Researcher: The target is a GerMN domain-containing protein from Pseudonocardiaceae, and its site poses a mixed chemical problem. Greasy and charged side chains sit close together on strands bordered by loops, so a binder has to cover nonpolar surface without burying charges that lack partners.

The target sequence is: MRRLVVAVVLLVTGCGVRPTDPIAGSPATGALVFLVRNDAVEPVLRATRHQTDPSAALRLLAEGPSEVEQANGYRSEVPREAEPMTIEDTTVTLPIDVTTLSTVAMTQIACTAAAPGPVTLRGGGHTRGPVGCPG

The starting nanobody, numbered sequentially along its chain, is: QVQLVESGGGLVRPGGSLRLSCAASGSFFRILAMGWYRQAPGKQRELVARILYTGNTDYADSVKGRFTISRDNAKNAVYLQMNSLKPEDTAVYYCNALILGREPAAYWGQGTQVTVSS

Folding the sequences together gives this model.
């Protein structure tokens, strides 16, 4: 069984047969992970069989870009040590000191959390935010 | 639930122009990215141009300076102005959109043929 490909807006890796081909009419679904390319935070769709809730998307974010995504110029400023991230309401709790996060990393987390509004980041006895997802 | 409606393809002589349109309809929260990919016979589908919700644009090197992507947020539509067309631009052009609805999803249009005859 061919795994659904293309977690990245620009990545179309399954030549020939696409998730949205006429026979299925089905869009490629998954989790949105916000990565960095050309110094901008961009949405990347990760095809996944996992539940697409905010905690699952944050877990994928902390795993970093795939090899294909890296080849297409995607990177992350979210450290791997940010895992696990949990979200309740609009607060994201991290196991690291949030004062060490770059502004870009905070934006990646806020966008990936897909909360209804800005998020607050908590970790290491510190709080940062609120941080929204621009756009 | 979401549909992409493409238009504007056709046959044109080298040096000519075409304008492609793609509009998203249906129920969704936000369009995160829209643009076009193209596929020539025997080749892999490649990005032509796209525009992100931030307004940032991205172009294939082969079309830079000749093609311009623009967006109309009120109509949930994007337009690709293709100038100085070359035979190498001959391909099926597919609208692509990354849309946030109940869950995030990528959608593809049915494709529109662009033929530039030398």
């Amino acid at each position: 069984m061919r795994r659904l490909v293309v977690a990245v807006v620009l990545l179309v890796t399954g030549c020939g047969v696409r998730p949205t081909d006429p026979i299925a009419g089905s869009p490629a679904t998954g989790a949105l992970v916000f990565l960095v390319r050309n110094d901008a935070v961009e949405p990347v769709l990760r095809a996944t069989r996992h539940q697409t809730d905010p905690s699952a998307a944050l877990r994928l974010l902390a795993e970093g870009p795939s090899e294909v995504e890296q080849a297409n110029g995607y990177r992350s400023e979210v450290p791997r040590e940010a895992e696990p991230m949990t979200i309740e309401d609009t607060t994201v709790t991290l196991p690291i000191d949030v004062t060490t996060l770059s502004t870009v990393a905070m934006t990646q987390i806020a966008c990936t959390a897909a909360a209804p509004g800005p998020v607050t980041l908590r970790g290491g006895g510190h709080t940062r935010g609120p941080v929204g997802c621009p756009g | 639930q979401v549909q992409l409606v493409e238009s504007g393809g056709g046959l044109v002589r080298p040096g000519g122009s075409l304008r492609l349109s793609c509009a998203a309809s249906g129920s969704f929260f936000r369009i995160l990215a829209m643009g076009w990919y193209r596929q020539a016979p025997g080749k892999q589908r490649e990005l032509v141009a796209r525009i992100l919700y931030t307004g940032n644009t991205d172009y294939a090197d082969s079309v830079k300076g000749r093609f311009t992507i623009s967006r109309d947020n009120a109509k949930n539509a994007v337009y690709l102005q293709m100038n100085s067309l070359k035979p190498e631009d001959t391909a099926v052009y597919y609208c692509n959109a990354l849309i946030l609805g109940r869950e995030p999803a990528a959608y593809w249009g049915q494709g529109t043929q662009v033929t530039v005859s030398s």

Modeller: All structures and binding effects here are computed, and none is measured. The starting nanobody is the working design until a mutant improves on it.

Researcher: What do L98I and L100D in the binder's CDR3 do?

Modeller: The modelled interaction gets weaker. Binder L98 rests against target L32, P43 and L45, while binder L100 only grazes that leucine. Isoleucine's earlier branching may fit poorly, or aspartate may bring charge too near this nonpolar patch. The mutant cannot be placed reliably, so both are inferences.

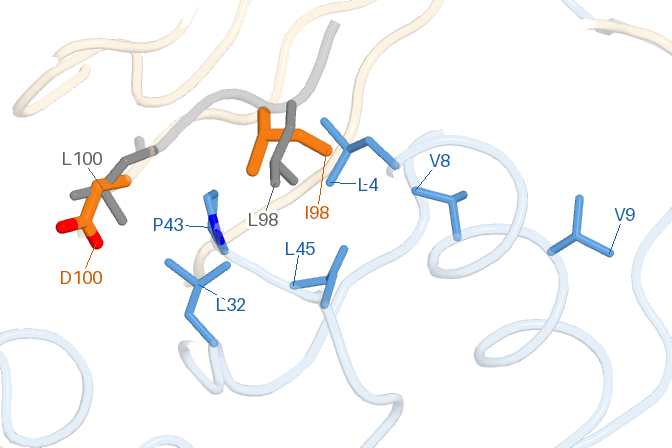
L98I and L100D with target L32, P43 and L45; old side chains are gray, new ones orange and target residues blue. These views use one predicted model apiece and draw its polar contacts as dashes; only those that persist from model to model count as bonds in the text.

Researcher: What about L32I in CDR1 with A106Y in CDR3?

Modeller: That mutant is much less likely to bind, by the model. Binder L32 touches target L32 and P43, and binder A106 shares a backbone hydrogen bond with target A28. No dependable pose emerges; reshaping the leucine or adding a bulky ring could each spoil the fit.

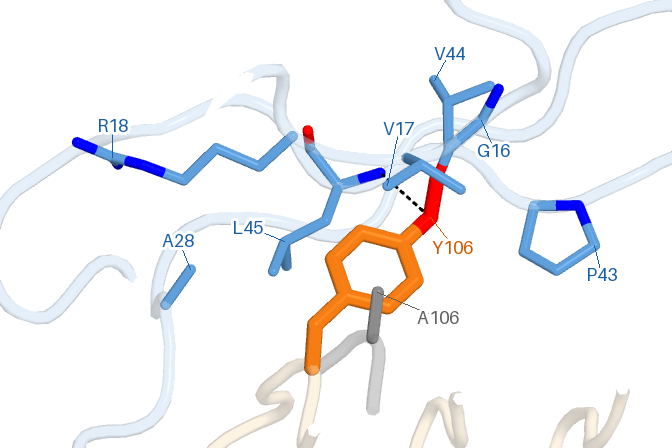
A106Y with target A28, P43, V44 and L45.

Researcher: And L32F with A106E, at the same positions?

Modeller: The pair is computed to be strongly unfavorable, with no trustworthy pose. Phenylalanine may crowd target L32 and P43, while glutamate adds charge beside the backbone link to target A28. This mutant cannot separate those effects.

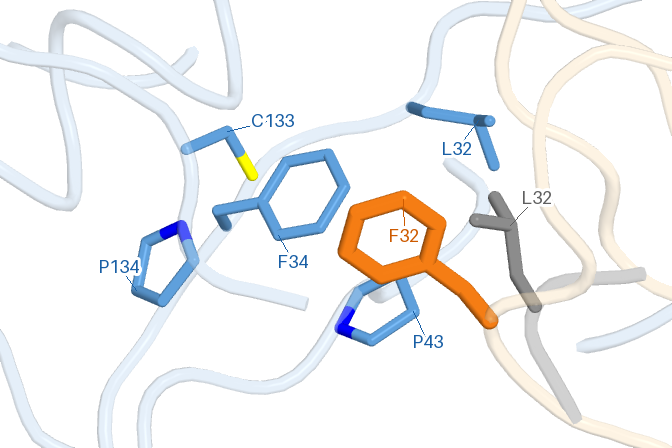
Binder L32F with target L32, F34 and P43.

Researcher: How does R50K in CDR2 fare with P104Q in CDR3?

Modeller: The modelled interaction gets much weaker. Binder R50 forms a salt bridge with target E42, though near the positive target R37. Binder P104 lies against target A31, L32 and L45 and bonds to target G30 backbone to backbone. The new contacts are uncertain, but lysine has less reach than arginine, and glutamine lacks proline's rigid nonpolar ring.

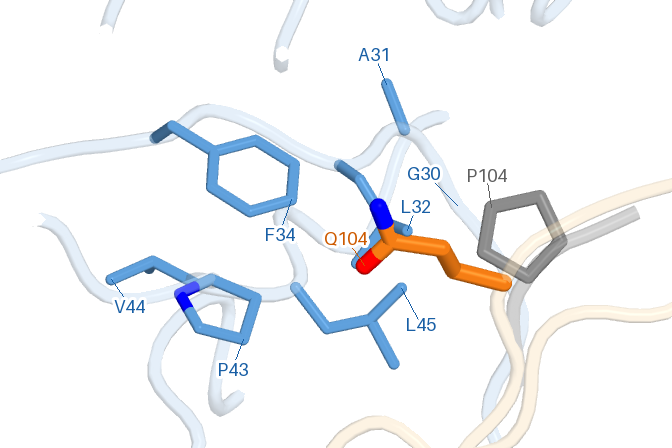
P104Q laid onto the working design's pose, with target G30, A31, L32 and L45.

Researcher: What comes of L98N and Y107K in CDR3?

Modeller: By the model, binding is far less likely, and the placement is unresolved. Binder L98 covers the nonpolar strand patch, and binder Y107 leans on target P27. Both replacements are more polar, which plausibly costs hydrophobic packing.

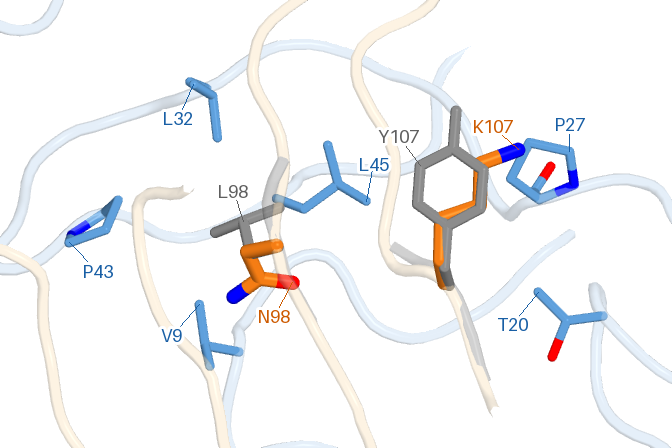
L98N and Y107K laid onto the working design's pose, with target P27, L32, P43 and L45.

Researcher: And E103D with P104Y, in the same loop?

Modeller: They are computed to be very unfavorable, leaving no reliable pose. Binder E103 touches target T29, which a shorter aspartate might miss. Tyrosine may also be too large for the proline's place against target L32 and L45.

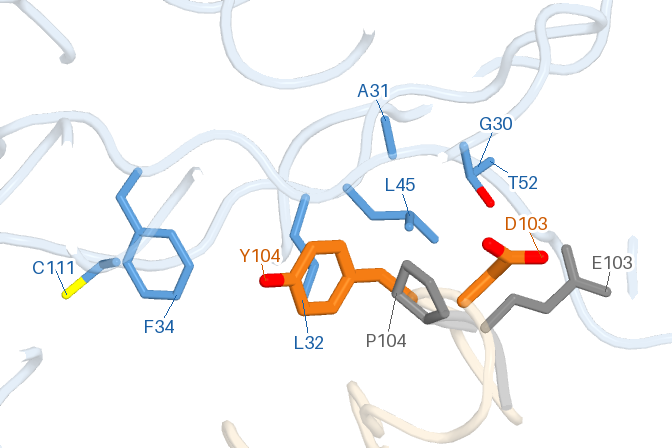
E103D and P104Y laid onto the working design's pose, with target G30, A31, L32 and L45.

Researcher: What about Y53S in CDR2 with A106E in CDR3?

Modeller: The modelled interaction gets stronger, and this becomes the working design. Binder Y53 contacts target F34, P134 and G135 and hydrogen bonds to the P134 backbone, whereas serine merely brushes G135. Binder E106 keeps the backbone bond to target A28 and adds packing against target L45, presumably through its methylene groups.

The pose also shifts. Binder framework residue L47 now meets target R37 and makes a backbone hydrogen bond to target N72. Binder R50 bonds to the backbone of target P43 and escapes the like charge of target R37. Meanwhile binder L32 leaves target P43, and binder A105 leaves target T29. Removing the tyrosine may permit this reseating, but neither edit is isolated.

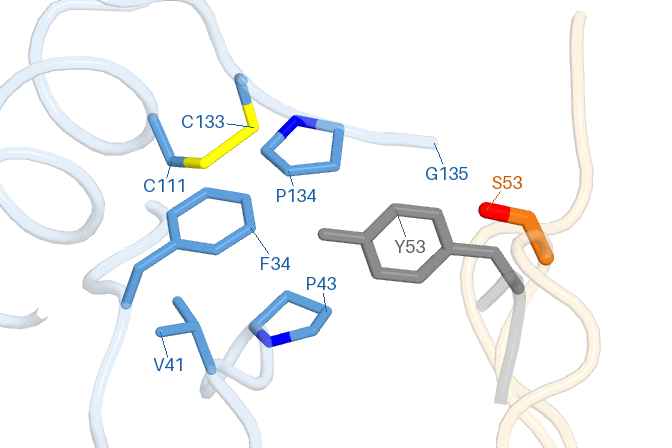
Y53S with target F34, P134 and G135.

Researcher: From there, what do R50L and Y59Q in CDR2 do?

Modeller: The mutant is much less likely to bind, by the model, and has no clear pose. Leucine cannot reproduce binder R50's salt bridge with target E42 or its side-chain hydrogen bonding, here involving target P43 and Y74. Binder Y59 bonds to target N38 through backbone, which glutamine also offers, so losing arginine seems the likelier cause.

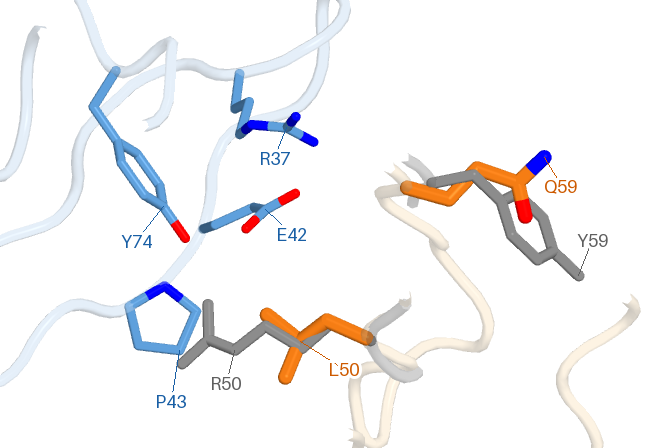
R50L and Y59Q laid onto the working design's pose, with target R37, E42, P43 and Y74.

Researcher: How about L32I in CDR1 with E103Y in CDR3?

Modeller: That combination is computed to be strongly unfavorable, with its placement uncertain. Binder L32 sits against target L32, while binder E103 only skims target T29 and Q51. This second setback involving L32I suggests that leucine's shape matters, although each has a companion edit.

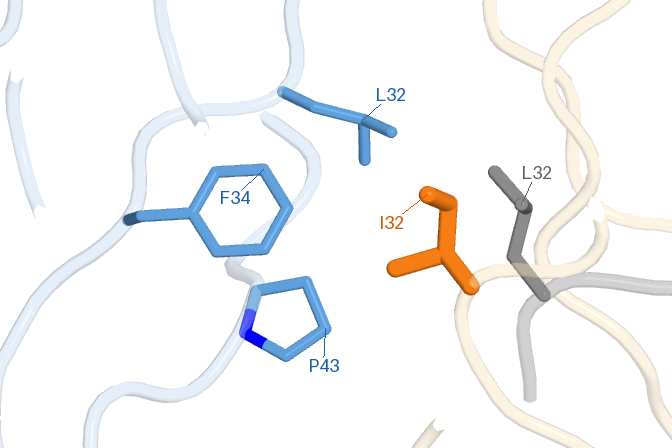
Binder L32I with target L32, F34 and P43.

Researcher: And Y59L in CDR2 with G101S in CDR3?

Modeller: This mutant is more likely to bind, by the model, so both edits join the working design. Binder L59 retains the backbone hydrogen bond to target N38 and adds one to target R37, and binder L98 gains contact with target V44. Binder position 101 has no stable contact as glycine or serine. The effect may be a subtle adjustment of the loops; the contacts do not reveal which edit causes it.

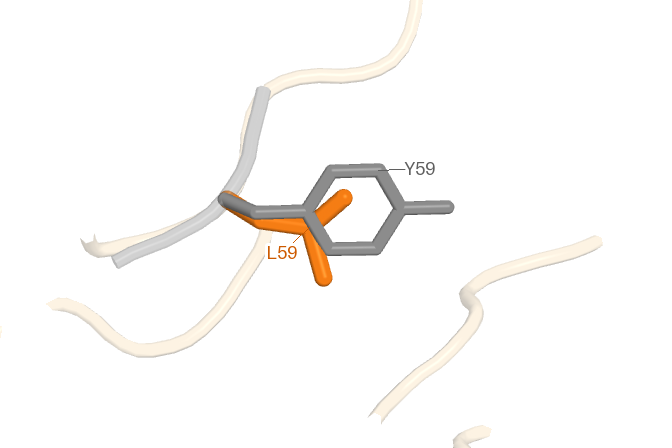
Y59L, with no target residue near enough to draw.

Researcher: What happens with D58E and L59I in CDR2?

Modeller: The modelled interaction gets far weaker. Binder D58 makes a salt bridge with target R37 and a hydrogen bond with target N38, despite the nearby negative target E42. In the shifted pose neither new residue holds a steady contact, and binder L47 loses target R37 and N72. Charge and hydrophobicity are preserved, so length or branching probably matters.

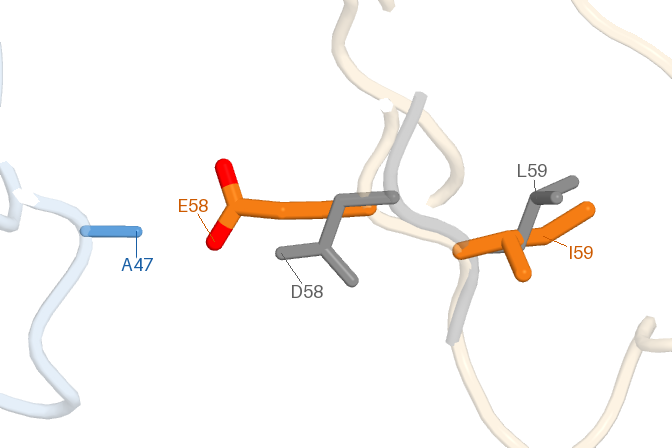
D58E and L59I with target A47, the old binder laid onto the new pose.

Researcher: What about D58Y in CDR2 with E106L in CDR3?

Modeller: Binding is much less likely, by the model, and no pose is convincing. Tyrosine removes the charge that pairs with target R37 and adds bulk. Leucine could in principle keep binder E106's contacts with target A28 and L45, so suspicion falls more on D58Y.

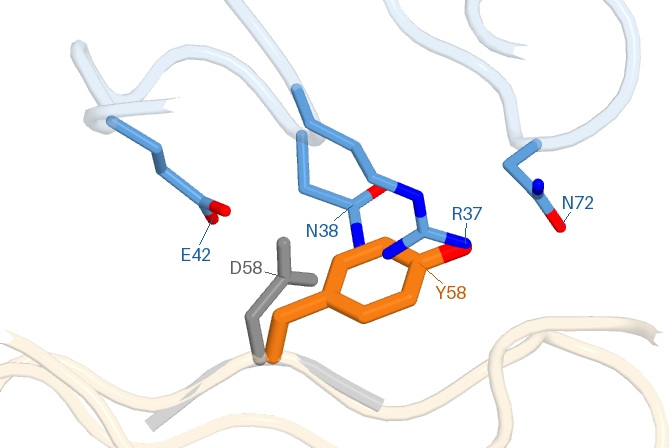
D58Y laid onto the working design's pose, with target R37, N38, E42 and N72.

Researcher: And L32R in CDR1 with D58E in CDR2?

Modeller: These edits are computed to be highly unfavorable. Binder R32 touches target F34 and P43 instead of target L32. Binder E58 keeps the salt bridge to target R37 but loses target N38. As the pose shifts, CDR3 regains contacts with target T29 and G30, but binder L47 loses target R37 and N72, and binder R50 again approaches target R37. Keeping that salt bridge is apparently not enough.

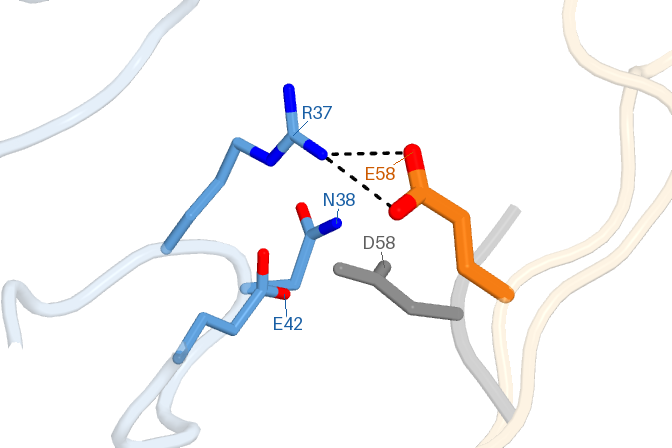
D58E with target R37, N38 and E42.

Researcher: How does R50Y in CDR2 fare with Y107F in CDR3?

Modeller: The modelled interaction gets much weaker, with no dependable pose. Phenylalanine retains a ring that could lie against target P27, whereas tyrosine cannot replace the salt bridge to target E42. That makes R50Y the more plausible cause.

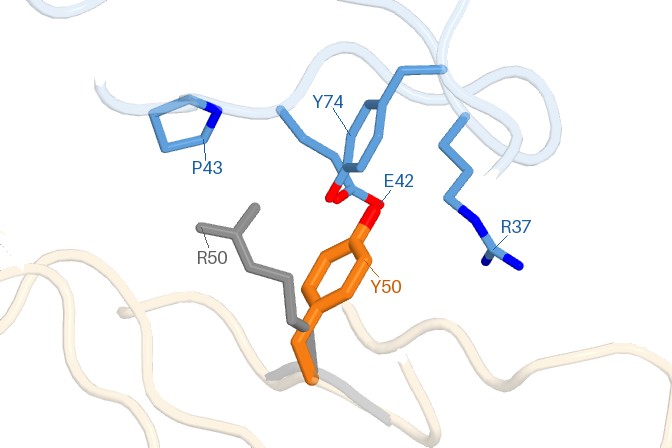
R50Y laid onto the working design's pose, with target R37, E42, P43 and Y74.

Researcher: What do R50M in CDR2 and P104Y in CDR3 do?

Modeller: They make binding far less likely, by the model, and the binder sits differently. Binder M50 keeps none of arginine's contacts with target E42, P43 and Y74. Binder Y104 still touches target L32, trading target L45 for packing on target A28 and a hydrogen bond to the backbone of target T29. Those gains seem too small to compensate.

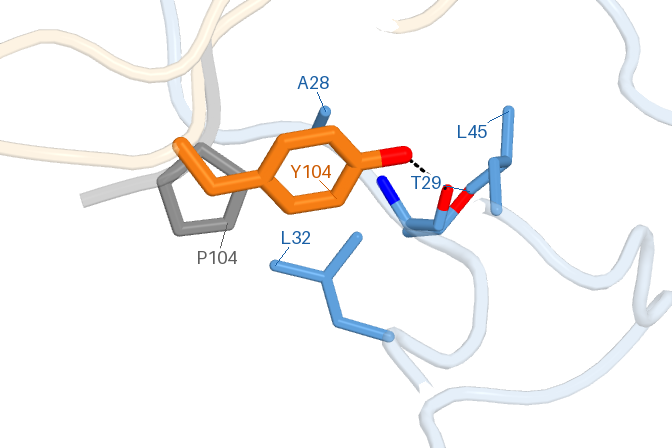
P104Y with target A28, T29, L32 and L45, the old binder laid onto the new pose.

Researcher: And T54Y in CDR2 with E103Q in CDR3?

Modeller: The mutant is computed to be very unfavorable. Binder T54 touches target G135, but tyrosine lies against target V68 and N72 in a different pose. Binder position 103 loses its faint contact with target Q51. The ring may not fit where threonine does, though the lost charge could also contribute.

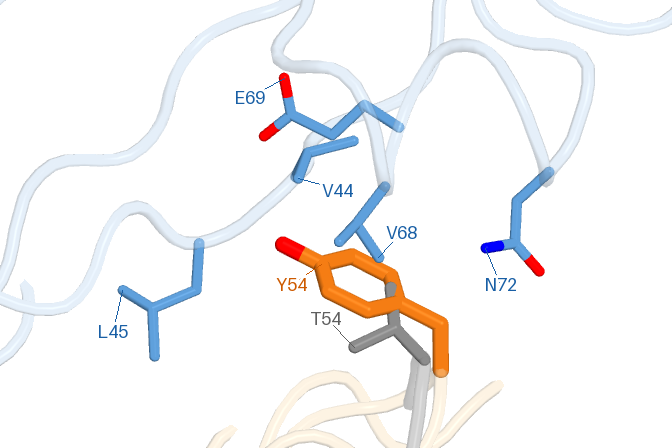
T54Y with target V68, E69 and N72, the old binder laid onto the new pose.

Researcher: What about L32F in CDR1 with R50T in CDR2?

Modeller: The modelled interaction gets far weaker, and the placement is unresolved. Phenylalanine may crowd target L32, while short, neutral threonine is unlikely to span target E42, P43 and Y74 as arginine does.

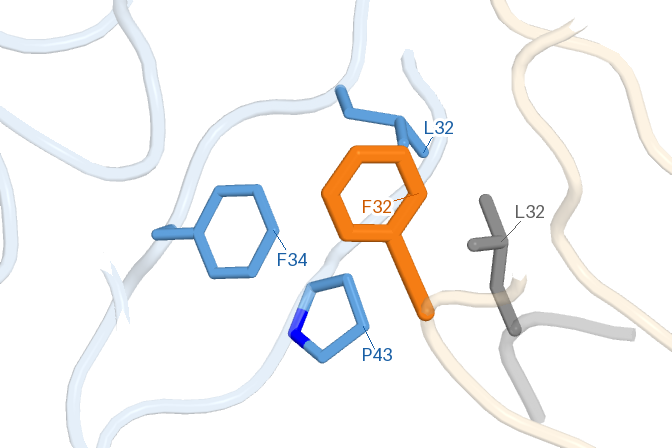
Binder L32F with target L32, F34 and P43.

Researcher: Which design is best overall?

Modeller: The working design carrying Y53S, Y59L, G101S and A106E, which by the model is much more likely to bind than the start and has a confidently predicted interface.

Its sequence is: QVQLVESGGGLVRPGGSLRLSCAASGSFFRILAMGWYRQAPGKQRELVARILSTGNTDLADSVKGRFTISRDNAKNAVYLQMNSLKPEDTAVYYCNALILSREPAEYWGQGTQVTVSS

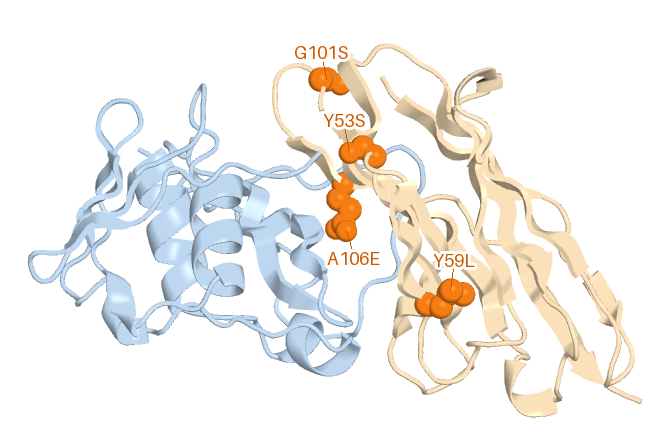
The whole final complex, with the target pale blue, the binder pale orange and side chains that differ from the start as orange spheres.

Researcher: What does this target want from a binder?

Modeller: The predictions favor compact nonpolar side chains over the strand patch around target L32, P43 and L45: leucine at binder positions 32 and 98, and proline at 104. Beside that patch they favor matched charges, with binder R50 facing target E42 and binder D58 facing target R37 and N38. Binder L47, L59 and E106 add backbone hydrogen bonds, and binder L52, T54, Y107 and W108 add packing.

Every mutant pairs two edits, so preferences at single positions remain inferences. In the binder, the predictions favor S53 together with E106, and L59 together with S101. They argue against replacing R50 or P104, reshaping L32 or L98, lengthening D58, or placing a large ring at 54 or 58. Preserving charge or hydrophobicity is no guarantee here, because shape appears to matter too.